Scientist: The target is a bacterial SRPBCC family protein: MFVSYFSQVPVPFDVAVERLEPVLGELGGWAHEAYRNGEELRARIGVGKAAPVIAKTVVLEMATPERGPDSLIIPVSWRATGAPMLFPMMRADLHLTRVSKDTTQIRLSGSYTVPLGSIGQIFDDALLHRIAEGTIENFVNRIAEALTTTPRE

The starting design is a 90-residue minibinder: HSSEEDEENKEFLQDFRGVLRILRYGLENVQDKYRSGEISSRKYRKYLRRLYNFADFLLKQLEKRDIPGAEDLKKEVEKAMSEIEELLKQ

Predicted structure:
């Protein structure tokens, strides 16, 4: 399914790009956290009270960033270890875009592929959308927090 | 041969066991909701077909790989599929 979420940070574009660069290695951990939050949401509103949450390691891959004067695009994807065909996968672009002199937009947009019979699709199509949206929202908001906060020394 | 391959196969099978357990909870939950009147017969049958298709997907993925120790899991998946077929005949 197509997913898109954006947030705006009160940071000039060039500063946002500078702040993103040292934390690119953290994106894998933030993808893992976003995935976990999506699974916890599924357990609360999905299959039933006793449905277990399956903890998975999520692997994030990034392609070469595409930098322009007012934009930065990083193709990203993630999937679970083990039997990845059983779990949701993301293939999307992370966009940083200059909105104004002092404001940058952060957007993640692309596809959230849920294999036939994945946990998110068993019972409710609307549940799948809520899980997908919550997952990418968590991931984008984590990036926005990092870009708004001063990097450690 | 390698301990890395053994660990990958172990995680692979553990993932299938975990997902099959969720399928079983889902099947029981769908039946309970139907018996209580919380969901209609139309939704009940829709969810049963989704659970069946999910189980069939699991079986096909297990059949693609000749992993030692998968036979009991295949039989468990087949049993779940048969149970759902019987429910759909009602």
């Amino acid at each position: 399914m197509f997913v898109s979420y954006f947030s705006q940070v009160p940071v000039p574009f060039d500063v946002a790009v500078e702040r993103l660069e040292p934390v690119l290695g953290e994106l894998g951990g933030w993808a893992h956290e976003a995935y976990r939050n999506g699974e916890e949401l599924r357990a609360r509103i999905g299959v039933g009270k006793a449905a277990p949450v399956i903890a998975k390691t999520v692997v994030l891959e990034m392609a070469t960033p595409e930098r322009g004067p007012d934009s930065l695009i990083i193709p990203v994807s993630w999937r679970a270890t083990g039997a990845p065909m059983l779990f949701p996968m993301m293939r999307a672009d992370l966009h940083l875009t200059r909105v104004s002199k002092d404001t940058t937009q952060i957007r993640l947009s692309g596809s959230y592929t849920v294999p036939l019979g994945s946990i998110g699709q068993i019972f409710d199509d609307a549940l799948l959308h809520r899980i997908a949206e919550g997952t990418i929202e968590n991931f984008v908001n984590r990036i926005a927090e990092a870009l708004t906060t001063t990097p450690r020394e | 041969h390698s301990s890395e391959e053994d660990e990958e196969n172990k995680e692979f099978l553990q993932d299938f066991r975990g997902v099959l357990r969720i399928l079983r909870y889902g099947l029981e939950n769908v039946q309970d909701k139907y018996r209580s009147g919380e969901i209609s017969s139309r939704k009940y049958r829709k969810y049963l077909r989704r659970l069946y298709n999910f189980a069939d997907f699991l079986l096909k993925q297990l059949e693609k790989r000749d992993i030692p120790g998968a036979e009991d899991l295949k039989k468990e998946v087949e049993k779940a599929m048969s149970e759902i077929e019987e429910l759909l005949k009602q």

How does it sit?

Colleague: The structures are predictions, and computation, not measurement, decides whether an edit strengthens, weakens or maintains binding. Binder helix 1 makes most of the interface. Its Glu11 and Asp15 form salt bridges with target Lys56, while Phe12, Phe16 and Val19 cover a hydrophobic patch of target Ala83, Met85, Leu86 and Phe87. Binder Ile22 and Tyr25 lie along the target loop around Pro52, and binder Val30 meets target Phe123. From helix 2, Leu51 touches target Ile122, and Phe57 and Gln61 rest on target Met85.

Scientist: What does Phe54→Ala do to the binder?

Colleague: Phe54, in helix 2, only grazes target Leu116 and Ser118. The edit is computed to be favorable, and this mutant becomes the running best. Alanine brushes target Leu116 and Ile119. Binder Tyr25 gains a hydrogen bond to the backbone of target Lys49 and contact with Gly120, and binder Leu58 reaches target Leu86, though binder Leu51 leaves target Ile122. Removing bulk may let the helices settle better.

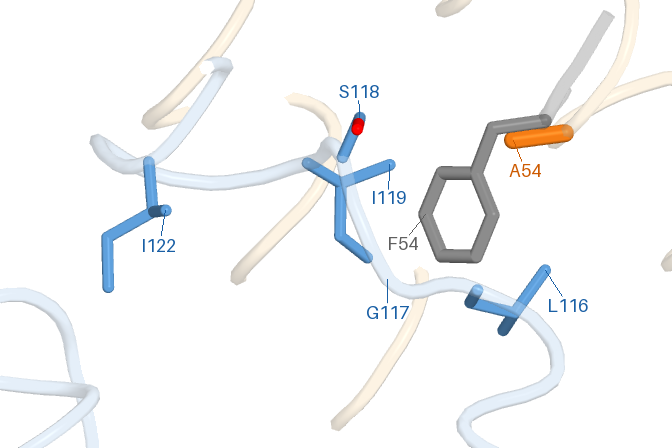
Binder Phe54→Ala near target Leu116, Ser118 and Ile119, with the old side chain gray, the new one orange and target residues blue. Here and below, any dashes link polar atoms that lie close in one sampled model; the text goes by what most predictions agree on, which may be fewer bonds.

Scientist: With Ala54 carried forward, what about Tyr47→Arg?

Colleague: Tyr47, in helix 2, has no consistent target partner. The mutant is computed to be strongly unfavorable. Arginine finds no partner either, while binder Phe16 loses target Met85 and binder Tyr25 loses target Gly120. The local contacts don't explain so large an effect.

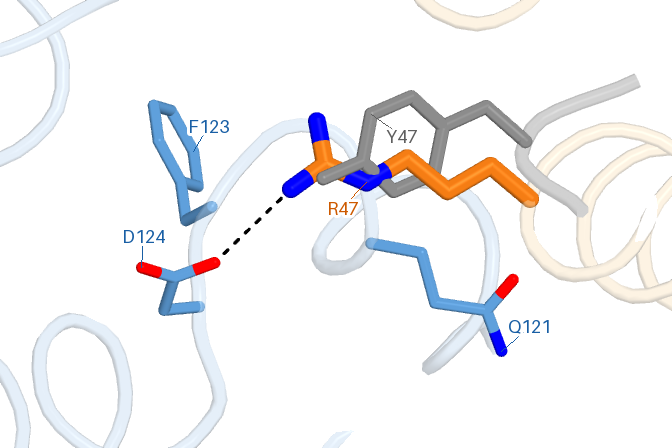
Binder Tyr47→Arg with target Gln121, Phe123 and Asp124.

Scientist: And Leu58→Phe?

Colleague: Leu58 sits in helix 2 against target Leu86. This edit is computed to be highly unfavorable. The ring keeps Leu86 and adds target Leu116 and Ile119, but binder Phe57 loses both Leu86 and Leu116. The larger side chain seems to gain contacts at its neighbor's expense.

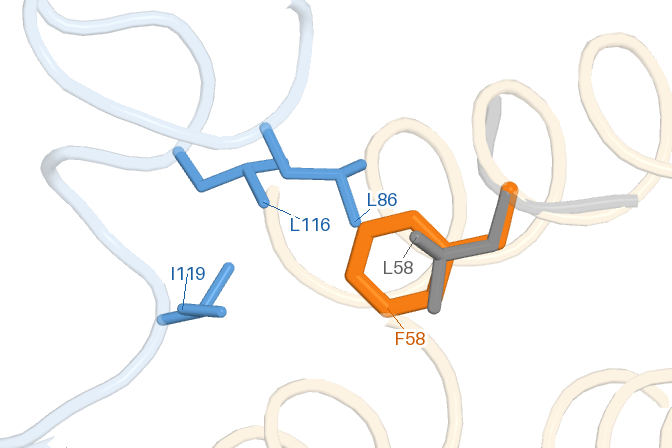
Binder Leu58→Phe with target Leu86, Leu116 and Ile119.

Scientist: How does Tyr25→Asn + Arg50→Ala fare?

Colleague: Tyr25 hydrogen-bonds to the backbone of target Lys49 and lies against Lys49 through Pro52 and Gly120. Arg50, in helix 2, forms a salt bridge with target Asp125. The pair is computed to be very unfavorable. Asparagine only skims the loop and alanine has no lasting contact, although binder Asn29 picks up a hydrogen bond to the target's Lys49 backbone. Losing the ring, the salt bridge or both could be responsible.

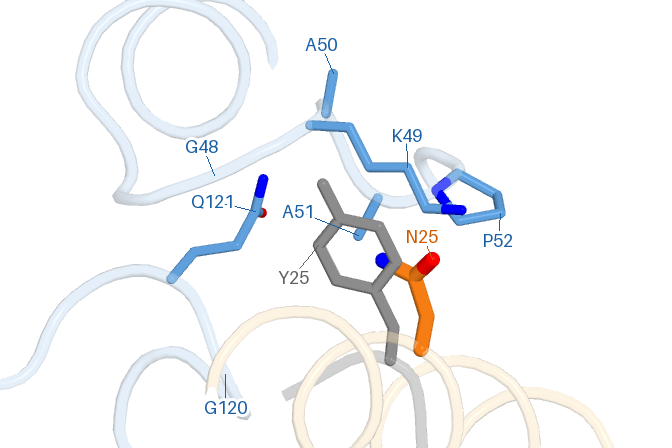
Binder Tyr25→Asn with target Gly48 through Pro52 and Gly120.

Scientist: What happens with Glu11→Asn?

Colleague: Besides pairing with target Lys56, Glu11 hydrogen-bonds to target Thr81 and rests against Thr81 and Gly82. The change is computed to be strongly unfavorable, and the binder can't be placed reliably. Asparagine is shorter and uncharged, so it probably cannot sustain that network.

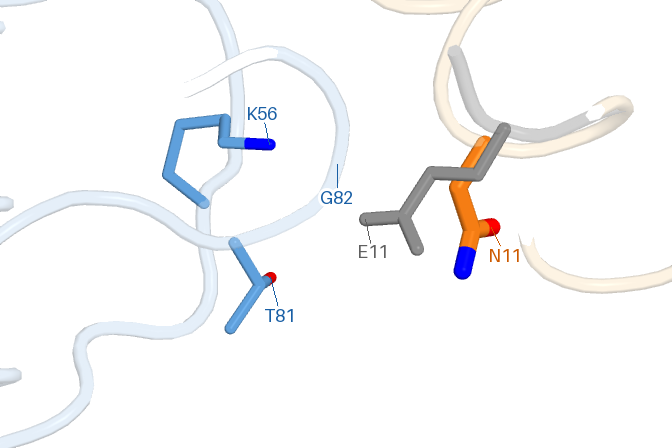
Binder Glu11→Asn with target Lys56, Thr81 and Gly82.

Scientist: And Gln61→Phe, in helix 2?

Colleague: Gln61 leans on target Met85. Phenylalanine there is computed to be highly unfavorable, with no dependable bound arrangement. Aromatic rings often suit methionine, so the known contact doesn't account for this.

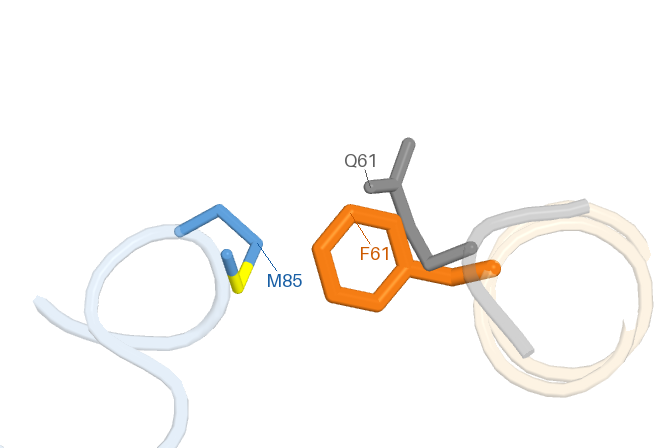
Binder Gln61→Phe with target Met85.

Scientist: What about Gly26→Ala?

Colleague: Gly26, in helix 1, just brushes target Gly120. The edit is computed to be unfavorable. Alanine grazes target Ile122, and binder Leu51 regains that residue, but binder Tyr25 loses target Gly120. Even a methyl group may shift how this target loop fits.

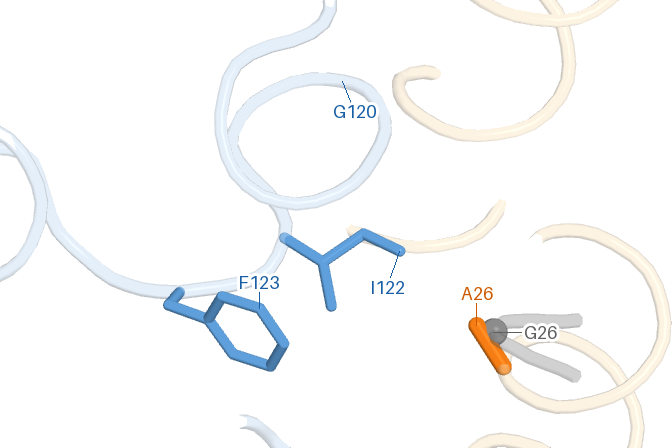
Binder Gly26→Ala with target Gly120, Ile122 and Phe123.

Scientist: What comes of Glu11→Gln + Phe16→Asp?

Colleague: Glu11 engages target Lys56 and Thr81, and Phe16 covers target Ala83, Met85 and Leu86. Together the edits are computed to be very unfavorable, leaving the binder's position uncertain. One removes a paired charge and the other puts a charge against a hydrophobic patch; either might be costly.

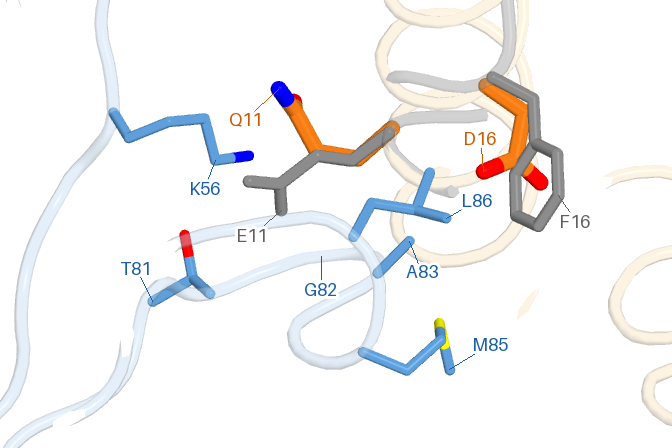
Binder Glu11→Gln + Phe16→Asp, overlaid on the earlier design's pose, with target Lys56, Thr81, Ala83, Met85 and Leu86.

Scientist: And Val30→Tyr + Leu51→Trp?

Colleague: In the running best, Val30 has no regular partner and Leu51 touches target Ile119. This mutant is computed to be strongly unfavorable. No trustworthy complex emerges. The large rings may crowd the target loop around Ile119, but their effects can't be separated.

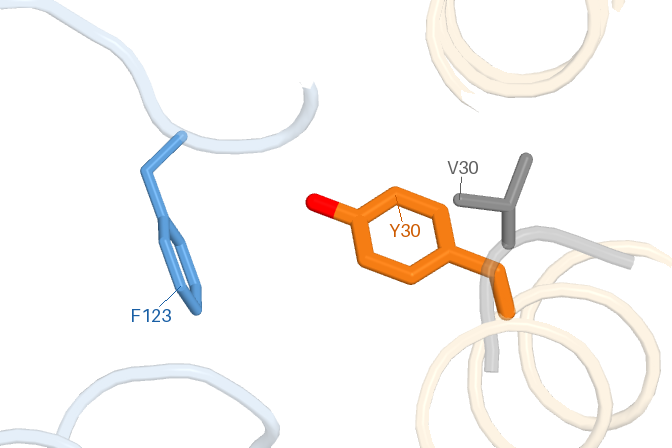
Binder Val30→Tyr with target Phe123.

Scientist: How about Asp15→Asn + Tyr25→Pro?

Colleague: Asp15 pairs with target Lys56, hydrogen-bonds to the target's Ala83 backbone and touches its Phe87. Tyr25 holds the target's Lys49 loop. The combination is computed to be highly unfavorable, without a reliable placement. Asparagine lacks the charge, while proline removes the aromatic ring and tends to break helices, so both are plausible causes.

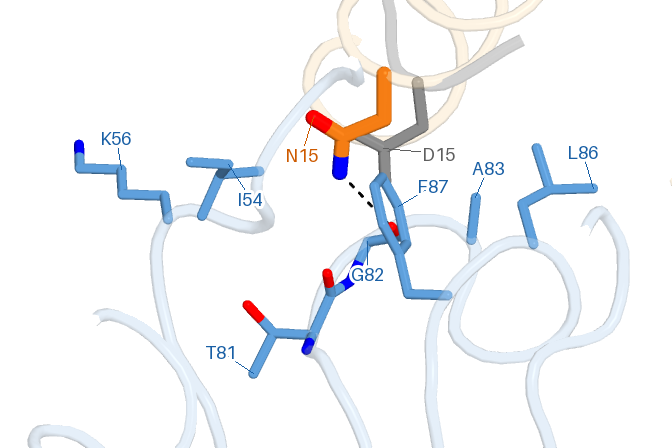
Binder Asp15→Asn with target Lys56, Ala83 and Phe87.

Scientist: And Asp15→Ile + Tyr25→Ser at those positions?

Colleague: The same contacts are at stake, around target Lys56 and Lys49. These edits are computed to be very unfavorable too, and the binding geometry is unresolved. Isoleucine cannot make aspartate's polar contacts, and serine probably covers too little of the loop.

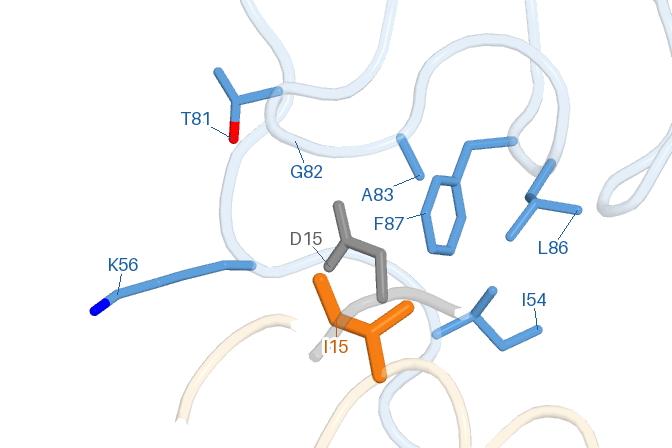
Binder Asp15→Ile with target Lys56, Ala83 and Phe87.

Scientist: What does Gln61→Leu give?

Colleague: It replaces the glutamine beside target Met85 and is computed to be strongly unfavorable. The binder has no convincing placement. Since phenylalanine fares similarly, glutamine's polarity may matter, though the contacts don't show how.

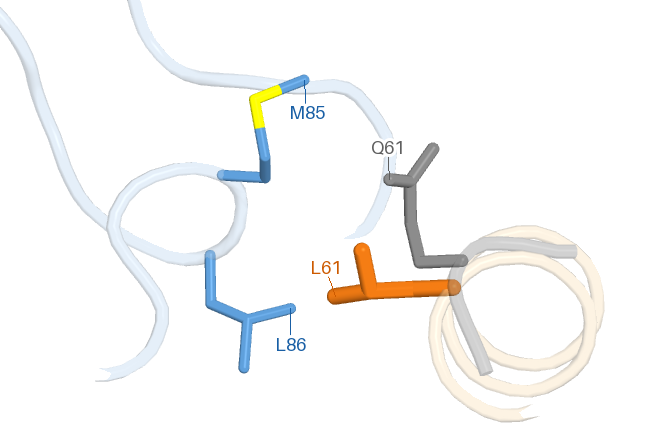
Binder Gln61→Leu with target Met85 and Leu86.

Scientist: And Glu11→His?

Colleague: Glu11 meets target Lys56, Thr81 and Gly82. Histidine here is computed to be highly unfavorable, with no dependable complex to inspect. Like asparagine and glutamine, it lacks a negative charge, suggesting that the salt bridge matters.

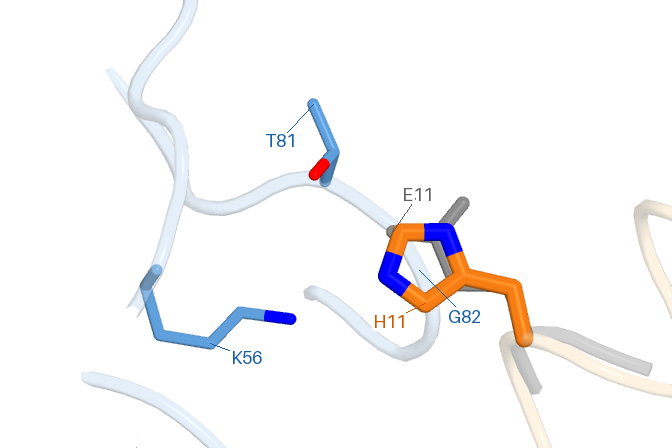
Binder Glu11→His with target Lys56, Thr81 and Gly82.

Scientist: What about Tyr25→Ser alone?

Colleague: Tyrosine spans target Lys49 through Pro52 and reaches Gly120. By itself, the edit is computed to be very unfavorable. Serine makes only glancing contact with target Gly48 and Ala51, and the backbone hydrogen bond is gone. It is likely too short to hold the loop.

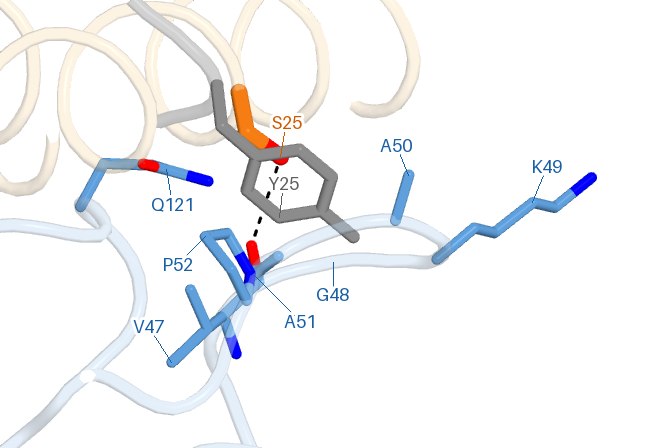
Binder Tyr25→Ser with target Val47 through Pro52.

Scientist: How does Arg50→Leu + Leu58→Met compare?

Colleague: Arg50 pairs with target Asp125, and Leu58 touches target Leu86. The mutant is computed to be about neutral, so the running best stays. Leu50 trades the salt bridge for contact with target Phe123, and Met58 only grazes target Leu86. Binder Tyr25 loses its hydrogen bond, and binder Phe57 loses target Leu86. The new hydrophobic contact may offset these losses, and the salt bridge appears replaceable.

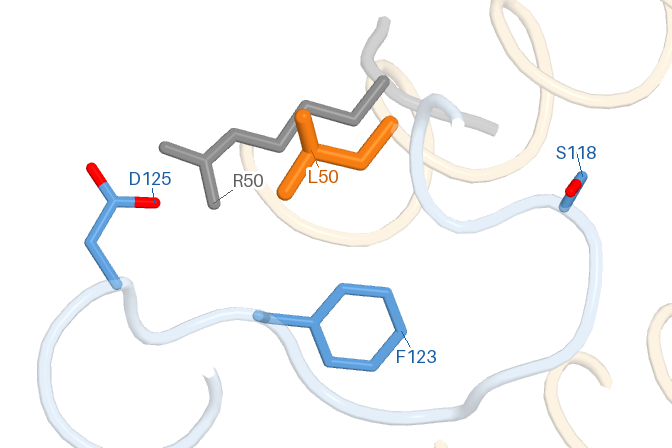
Binder Arg50→Leu with target Ser118, Phe123 and Asp125.

Scientist: And Tyr25→His + Tyr47→Phe?

Colleague: Tyr25 lies along the target's Lys49 loop, bonded to its backbone, while Tyr47 has no stable partner. The pair is computed to be favorable and joins Ala54 in the running best. His25 still covers target Lys49 through Pro52 and hydrogen-bonds to the backbones of Lys49 and Ala50. Phe47 meets target Ile122. Binder Asn29 now touches target Gly48 and bonds to the target backbone at Lys49 and Gly120. A compact polar ring may suit the exposed backbone, and a ring without a hydroxyl may suit isoleucine, but neither edit can be credited alone.

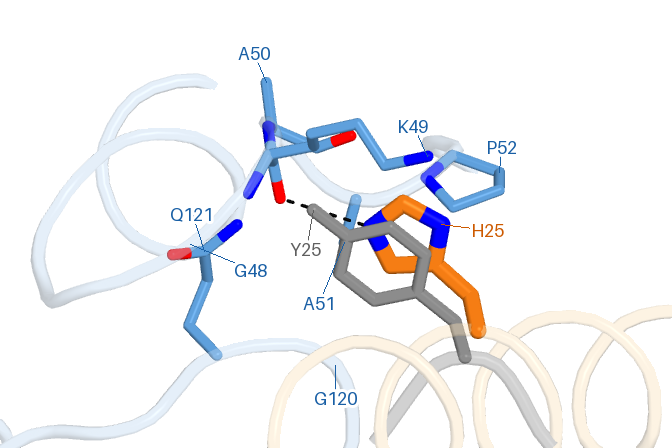
Binder Tyr25→His with target Gly48 through Pro52 and Gly120.

Scientist: From there, what does Phe16→Leu + Ala54→Asp do?

Colleague: Phe16 covers target Ala83, Met85 and Leu86, and Ala54 lightly touches target Leu116 and Ile119. This mutant is computed to be strongly unfavorable. Leu16 keeps only target Leu86, while Asp54 touches target Leu116 and hydrogen-bonds to Ser118. Binder Glu11 gains a bond to the target's Gly82 backbone, and binder Asn29 swaps target Gly120 for Val47. Binder Val19 and Val30 lose target Leu116 and Ile122, respectively. Thinner hydrophobic coverage, a charge beside leucine, or both probably outweigh the new bonds.

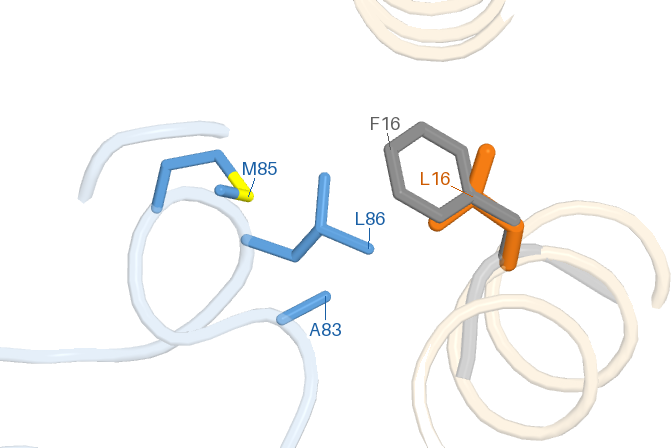
Binder Phe16→Leu with target Ala83, Met85 and Leu86.

Scientist: What about Asp15→Glu + Ile22→Tyr?

Colleague: Asp15 engages target Lys56, Ala83 and Phe87, and Ile22 nestles among target Pro52, Ile54 and Ile119. The edits are computed to be highly unfavorable, and no reliable placement results. The charge is preserved, so glutamate's extra length or tyrosine's bulk may be the problem.

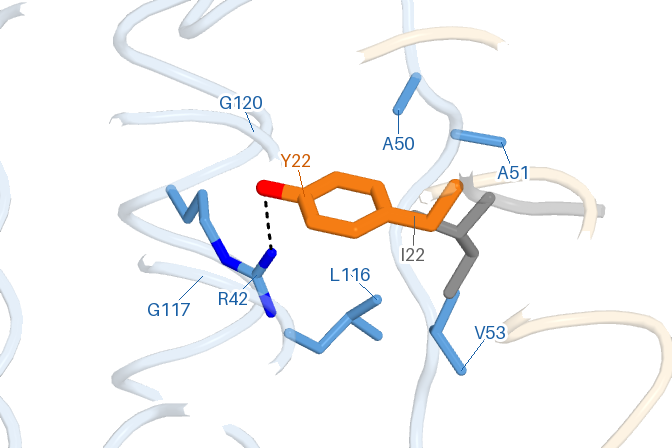
Binder Ile22→Tyr with target Ala50, Ala51, Val53, Leu116 and Gly120.

Scientist: Which design is best overall?

Colleague: The one carrying Tyr25→His + Tyr47→Phe + Phe54→Ala. It is computed to be far more favorable than the start, with a confidently predicted interface. Its sequence is: HSSEEDEENKEFLQDFRGVLRILRHGLENVQDKYRSGEISSRKYRKFLRRLYNAADFLLKQLEKRDIPGAEDLKKEVEKAMSEIEELLKQ

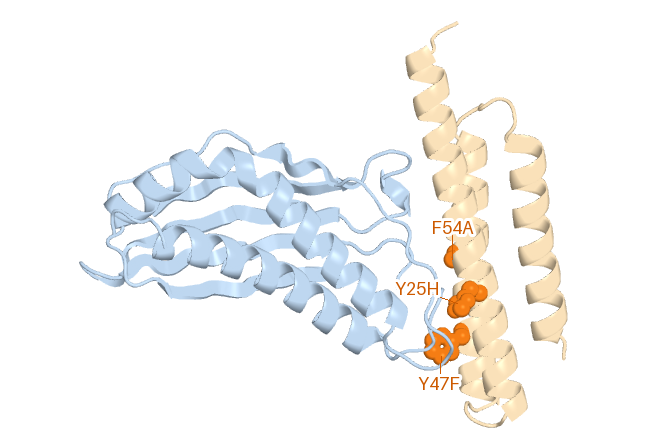
The whole final complex, with the target pale blue, the binder pale orange and side chains that differ from the start as orange spheres.

Scientist: So what does this target want from a binder?

Colleague: The predictions favor acidic Glu11 and Asp15 facing target Lys56, with hydrophobic Phe12, Phe16, Val19, Phe57 and Leu58 over the patch around target Met85 and Leu86, and Gln61 alongside. At the target's Lys49 loop, they favor a hydrogen-bonding ring at binder position 25, flanked by Ile22 and polar Asn29. Along target Leu116 to Ile122, the best design offers a small Ala54, a bare Gly26 and hydrophobic Val30, Phe47 and Leu51.

They argue against removing the binder's charge at 11, a short side chain at 25, arginine at 47, phenylalanine at 54 or 58, and hydrophobic replacements at 61. Changes at 15 and 16, aspartate at 54 and large rings at 22, 30 and 51 also look risky, though that evidence comes only from combined edits.